Client: My target is a FeoA family protein from an unclassified Clostridium, and my binder is a nanobody.

Target sequence: MIPITFMEEGKRVKIKDIKIDDKFSKRINEMGISKGSLVEIIKNDGDYMILGVSGSRFAISKMMAQKILSE

Starting nanobody: QVQLQESGGGLVQAGGSLRLSCAVSGSFLKIIEAGWYRQAPGKQREFVASIVGDVYTSYRDSVKGRFTISRDNAKNTVYLQMNSLKPEDTAVYYCNADVRILSRGPGSYDYWGQGTQVTVSS

The two are predicted to dock like this:
Amino acid sequence: MIPITFMEEGKRVKIKDIKIDDKFSKRINEMGISKGSLVEIIKNDGDYMILGVSGSRFAISKMMAQKILSE
Amino acid sequence: QVQLQESGGGLVQAGGSLRLSCAVSGSFLKIIEAGWYRQAPGKQREFVASIVGDVYTSYRDSVKGRFTISRDNAKNTVYLQMNSLKPEDTAVYYCNADVRILSRGPGSYDYWGQGTQVTVSS
Repeated sequence: MIPITFMEEGKRVKIKDIKIDDKFSKRINEMGISKGSLVEIIKNDGDYMILGVSGSRFAISKMMAQKILSE
Repeated sequence: QVQLQESGGGLVQAGGSLRLSCAVSGSFLKIIEAGWYRQAPGKQREFVASIVGDVYTSYRDSVKGRFTISRDNAKNTVYLQMNSLKPEDTAVYYCNADVRILSRGPGSYDYWGQGTQVTVSS
């Protein structure tokens, strides 16, 4: 399993696991991301990422994104 | 050392407004992501709002259109403007921030404030 922070822009990845403490669980759930979700990597540079989830776009810090794992 | 201190909580009538502030103290730091979470008695802490960078905001559905998160980089302060308050908004509000400390290299660290009480009476 690989953190989504290593995925190239334009890739679509299926979430395998989320290494989450209480804060990240609350934040990630509001984005609609869970195990099995399909997520598109819209932007991956600098200190944060932009993800596409079910037609919506969300920004998260790289620290939070490192806790989201795919294959 | 980084510390987060919330202020601006209090007692307000339904329909009223409050502005919460979260001062992030420390030298040579950059706030990567900040957010507000709240916890009512007997309930789990829940997400309220976040801001990533300067402009990427997200909100819990129940507060969209009523609450606005913002930040002032010169003061290293994060705000939550709360309008049209409802009794259901009563909770302790916690500031959270993902902070890069430039003297420690490229990583960032997660910090929490101690919380500020917001009470909305009907």

Where do they meet?

Consultant: On a target surface where strand residues Y48, I50, A59, I60 and S61 are flanked by helical K23, R27 and M63 and loop residue D47. Numbering runs sequentially along each chain, without an antibody scheme. All structures and outcomes here are computed from modeled complexes, not measured.

Client: What does D98E/S108D do in CDR3? Binder D98 hydrogen-bonds to target S61 and rests against M63, which binder S108 only grazes.

Consultant: This variant ranks better and becomes the baseline for further substitutions. Both new residues keep those contacts, while binder I32 loses target S61. Longer reach or added negative charge may help, but neither is isolated.

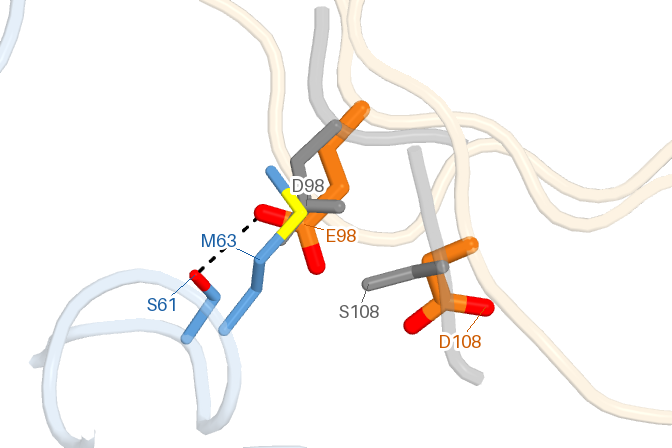
D98E/S108D beside target S61 and M63, with old side chains gray, new ones orange and target residues blue. Dashes in these pictures mark polar contacts in a single prediction; only those that persist from model to model count as bonds in the text.

Client: And V52L/D108V? In CDR2, V52 lies against target Y48 and A59, while binder D108 skims target M63.

Consultant: The pair is predicted to be tolerated, ranking about level, so the baseline stays. L52 adds target I60 and S61, and V108 settles against M63, but binder F47 loses target E30. The gains and losses may cancel.

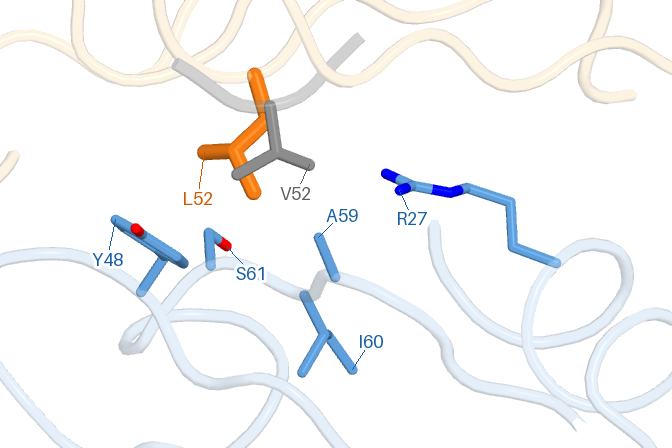
V52L with target R27, Y48, A59, I60 and S61.

Client: What about Y56V/S58I in CDR2? Y56 covers target Y48, I50 and A59, and binder S58 just reaches target F58.

Consultant: It ranks about the same and is not kept. V56 has no lasting contact, whereas I58 meets target E30, M31 and F58. Binder V52 and T57 also gain contacts, so new packing plausibly compensates for the lost ring.

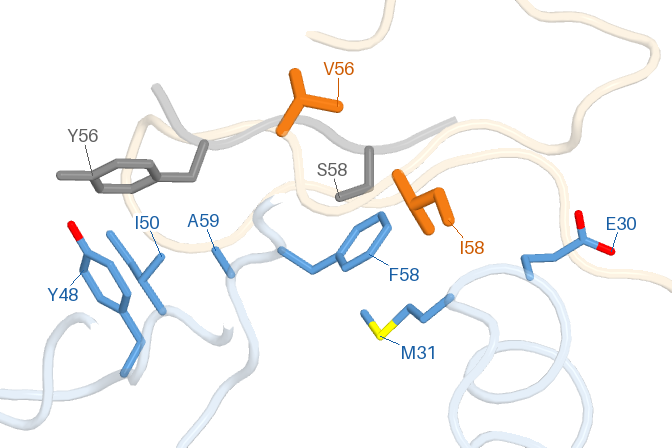
Y56V/S58I with target E30, M31, Y48, I50, F58 and A59.

Client: How does Y56F/R100L fare? It alters that same ring and CDR3's R100, which forms a salt bridge with target D47.

Consultant: It underperforms in silico and is dropped. No reliable binding arrangement emerges, so the new contacts are unknown. Leucine cannot form the salt bridge, a likely cost, though the missing tyrosine hydroxyl could also matter.

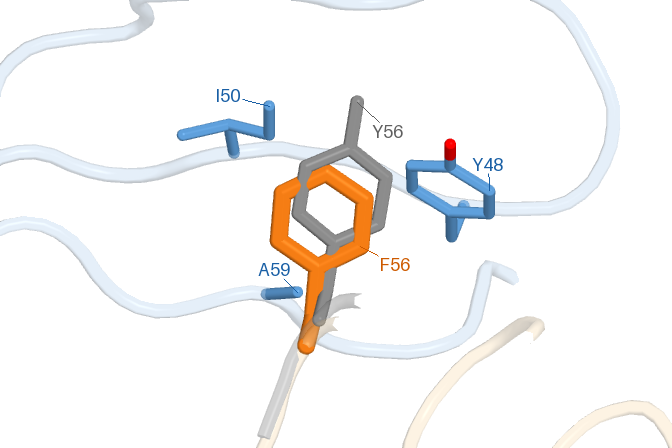
Y56F with target Y48, I50 and A59.

Client: What of V52I/V55R? V52 touches target Y48 and A59, while its CDR2 neighbor V55 has no stable partner.

Consultant: This variant is predicted to bind more tightly and becomes the baseline. I52 adds target I60, and R55 remains unengaged. In the framework, Y37 gains a hydrogen bond to target R27, while F47 loses target K26 and E30. Isoleucine may fit the strand surface better, but leucine also reached I60 without a net gain, so R55 may contribute.

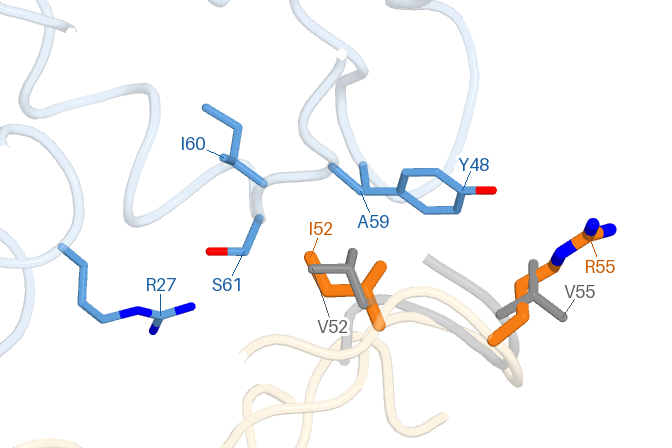
V52I/V55R with target R27, Y48, A59, I60 and S61.

Client: And E33D/D110N? E33 in CDR1 pairs with target R27 and hydrogen-bonds to S61. D110 in CDR3 pairs with target K23 and touches M63.

Consultant: That is predicted to be severely damaging, and the baseline stands. The binder cannot be placed with confidence. Aspartate shortens one acid and asparagine neutralizes the other, so these chemically small substitutions may disrupt two salt bridges at once.

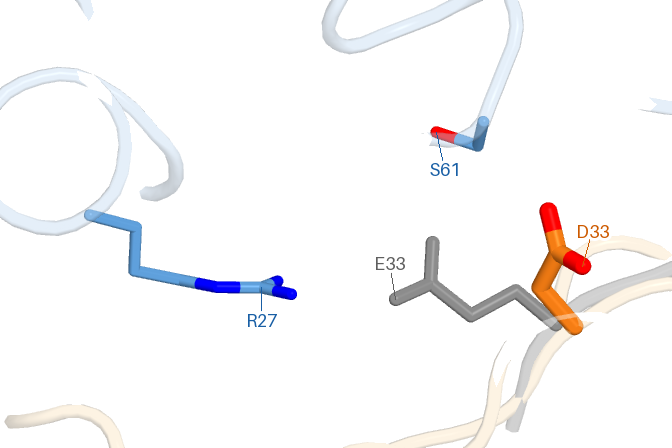
E33D overlaid on the earlier pose, with target R27 and S61.

Client: What happens with G107R/D108S in CDR3? G107 makes no steady contact, and D108 brushes target D47 and M63.

Consultant: It ranks worse and is set aside. R107 finds no partner, and S108 grazes M63. Some contacts appear elsewhere, but binder E33 loses target S61 and binder Y37 loses its bond to target R27. A more positive, less flexible loop may shift the interface.

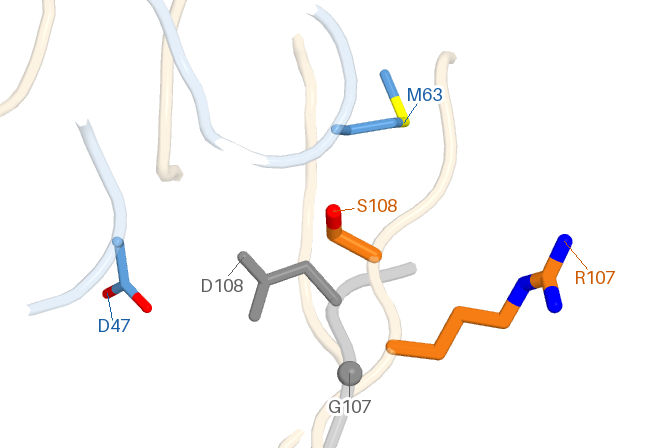
G107R/D108S with target D47 and M63.

Client: How about G53L/L102P? Neither G53 in CDR2 nor L102 in CDR3 consistently touches the target.

Consultant: It outperforms the baseline by a wide margin in silico and replaces it. L53 now lies against target Y48, while P102 stays out of contact. Binder R100 also ends up near the like-charged target K62. Leucine may bury more of the aromatic ring, and proline may stiffen CDR3, but their contributions cannot be separated.

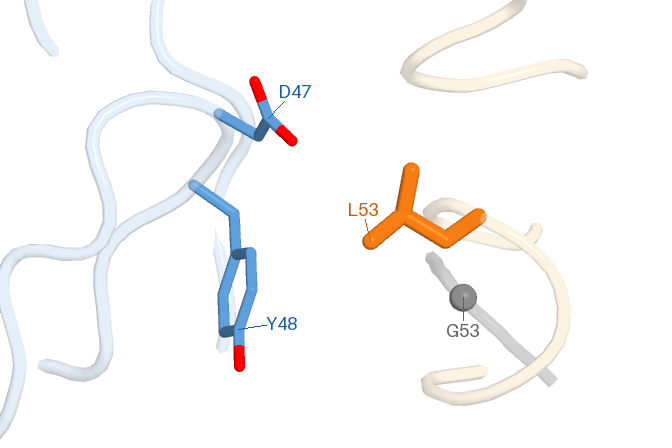
G53L with target D47 and Y48.

Client: And I32L/S50R? I32 in CDR1 leans on target D47, and S50 in CDR2 hydrogen-bonds to target R27.

Consultant: The variant is predicted to bind far more weakly and is discarded. It yields no dependable complex. A bulky positive arginine beside target R27 could cause both crowding and repulsion, although the altered branching at binder position 32 may add to the cost.

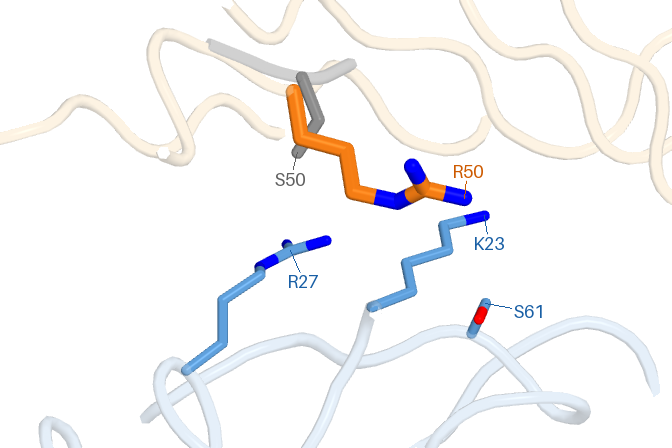
S50R overlaid on the earlier pose, with target K23, R27 and S61.

Client: What about R100L/D110G? R100 bridges to target D47 and bonds to the G46 backbone, near K62. Binder D110 engages target K23 and M63.

Consultant: It ranks far worse, so neither is kept. The binder's placement is uncertain, but both salt bridges are necessarily gone. That probably outweighs any relief of repulsion from K62.

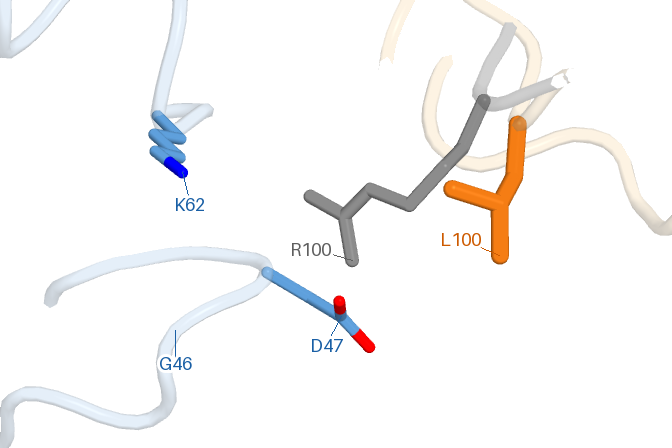
R100L overlaid on the earlier pose, with target G46, D47 and K62.

Client: How does Y56F/D108S do? Y56 now hydrogen-bonds to target Y48 besides covering Y48, I50 and A59. Binder D108 lightly contacts target K62 and M63.

Consultant: This pair underperforms in silico, leaving the baseline unchanged. F56 keeps the packing without the hydrogen bond, and S108 skims M63. Binder E98 loses a salt bridge it has acquired with target K23, and binder E33 loses packing against S61. Both variants containing D108S rank worse, suggesting that the aspartate helps indirectly.

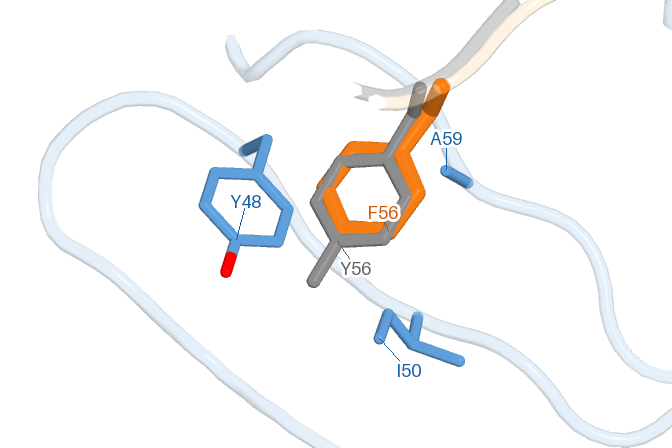
Y56F beside target Y48, I50 and A59.

Client: And A34V/Y56F? A34 in CDR1 has no steady target contact, and Y56 has the same packing and hydrogen bond.

Consultant: The combination is predicted to be advantageous and is carried forward. F56 retains target Y48, I50 and A59, V34 stays off the target, and binder N96 gains packing against target K23. The hydroxyl appears dispensable here. Valine might adjust the nanobody internally, but the direct contacts do not explain the gain.

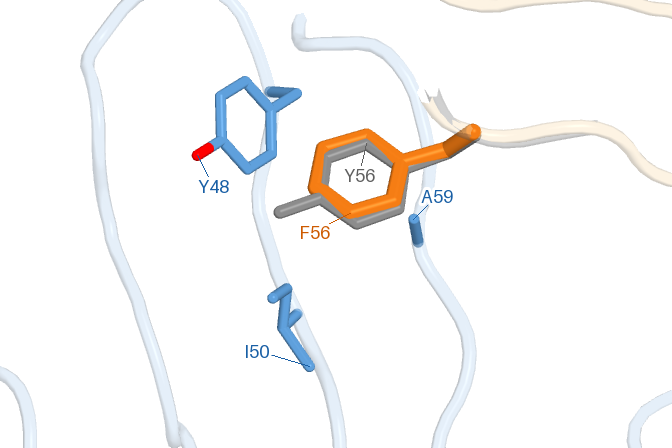
Y56F with target Y48, I50 and A59.

Client: What does F56Y/E98L do? F56 sits on that strand patch, while E98 pairs with target K23, bonds to S61 and touches M63.

Consultant: It underperforms badly in silico and is dropped, with no trustworthy pose to inspect. Since tyrosine served in earlier baselines, the likelier cause is leucine, which can supply neither of glutamate's polar interactions.

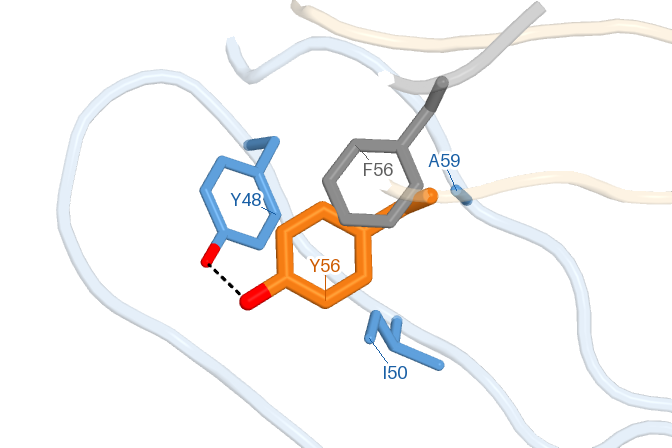
F56Y with target Y48, I50 and A59.

Client: And E33Y/E98F? Both binder glutamates hydrogen-bond to target S61, with E33 bridging to target R27 and E98 to K23.

Consultant: The variant is predicted to bind much more weakly, so the baseline holds. The nanobody adopts a different pose, with Y33 on target F58 and A59, and F98 on target Y48, A59, I60 and S61. Aromatic packing apparently cannot replace the charged pairs that may orient the binder.

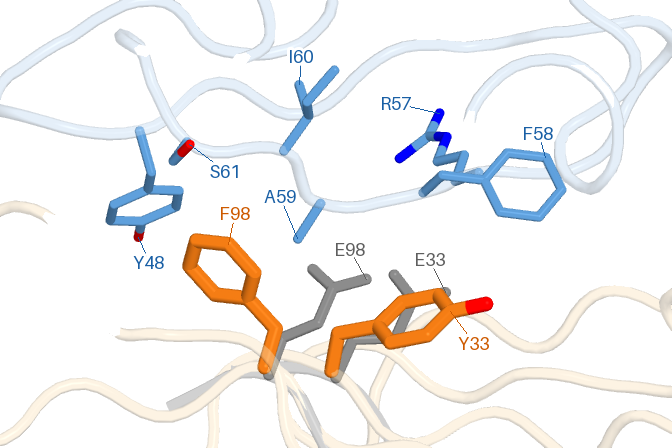
E33Y/E98F with the old binder overlaid on the new pose, showing target Y48, R57, F58, A59, I60 and S61.

Client: What about K30Y/I32G in CDR1? K30 forms a salt bridge with target D47, and binder I32 rests against that same residue.

Consultant: It ranks far worse and is not adopted. Y30 touches D47 without pairing with its charge, G32 loses contact, and binder R100 loses its bond to the target G46 backbone. Together, these probably loosen the hold on the target loop.

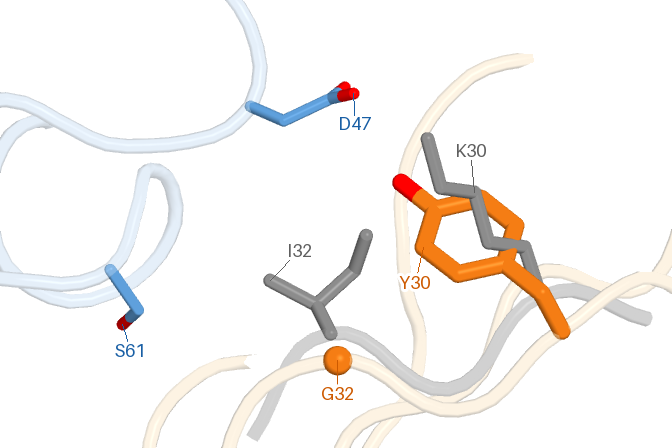
K30Y/I32G with target D47 and S61.

Client: And F56R/N96Y? F56 covers target Y48, I50 and A59, while N96 in CDR3 touches and hydrogen-bonds to target K23.

Consultant: These substitutions are predicted to be highly damaging and are not kept. No convincing pose emerges. Arginine may suit the nonpolar patch poorly, and tyrosine may crowd K23, but either could dominate.

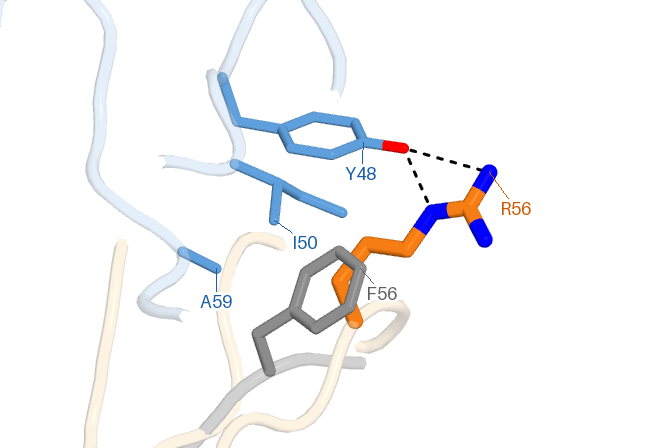
F56R with target Y48, I50 and A59.

Client: Which design ranks best overall?

Consultant: The one carrying A34V/V52I/G53L/V55R/Y56F/D98E/L102P/S108D. It ranks far better than the start, with a confidently predicted interface.

Its sequence: QVQLQESGGGLVQAGGSLRLSCAVSGSFLKIIEVGWYRQAPGKQREFVASIILDRFTSYRDSVKGRFTISRDNAKNTVYLQMNSLKPEDTAVYYCNAEVRIPSRGPGDYDYWGQGTQVTVSS

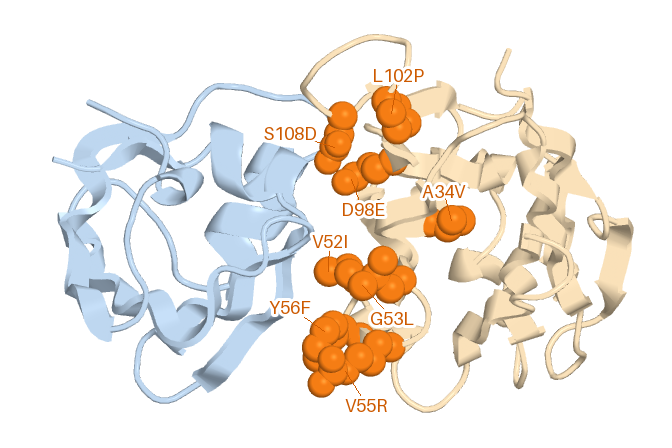
The final complex, with the target pale blue, the binder pale orange and side chains that differ from the start as orange spheres.

Client: So what does this target want from a binder?

Consultant: The predictions favor nonpolar packing surrounded by matched charges. In CDR2, they favor aliphatic I52 and L53 and an aromatic ring at 56, together covering target Y48, I50, A59 and I60. They favor acids at binder positions 33, 98 and 110 for target R27 and K23, with both glutamates also bonding to S61. Binder N96 offers K23 a small polar partner, and framework Y37, F47 and W112 pack around K23 and R27. For target D47, they favor positive binder K30 and R100, with I32 packed alongside.

They disfavor variants that remove those salt bridges, place arginine at binder 50 or 56, or return D108 to serine. Because the substitutions come in pairs, each single-position preference remains an inference.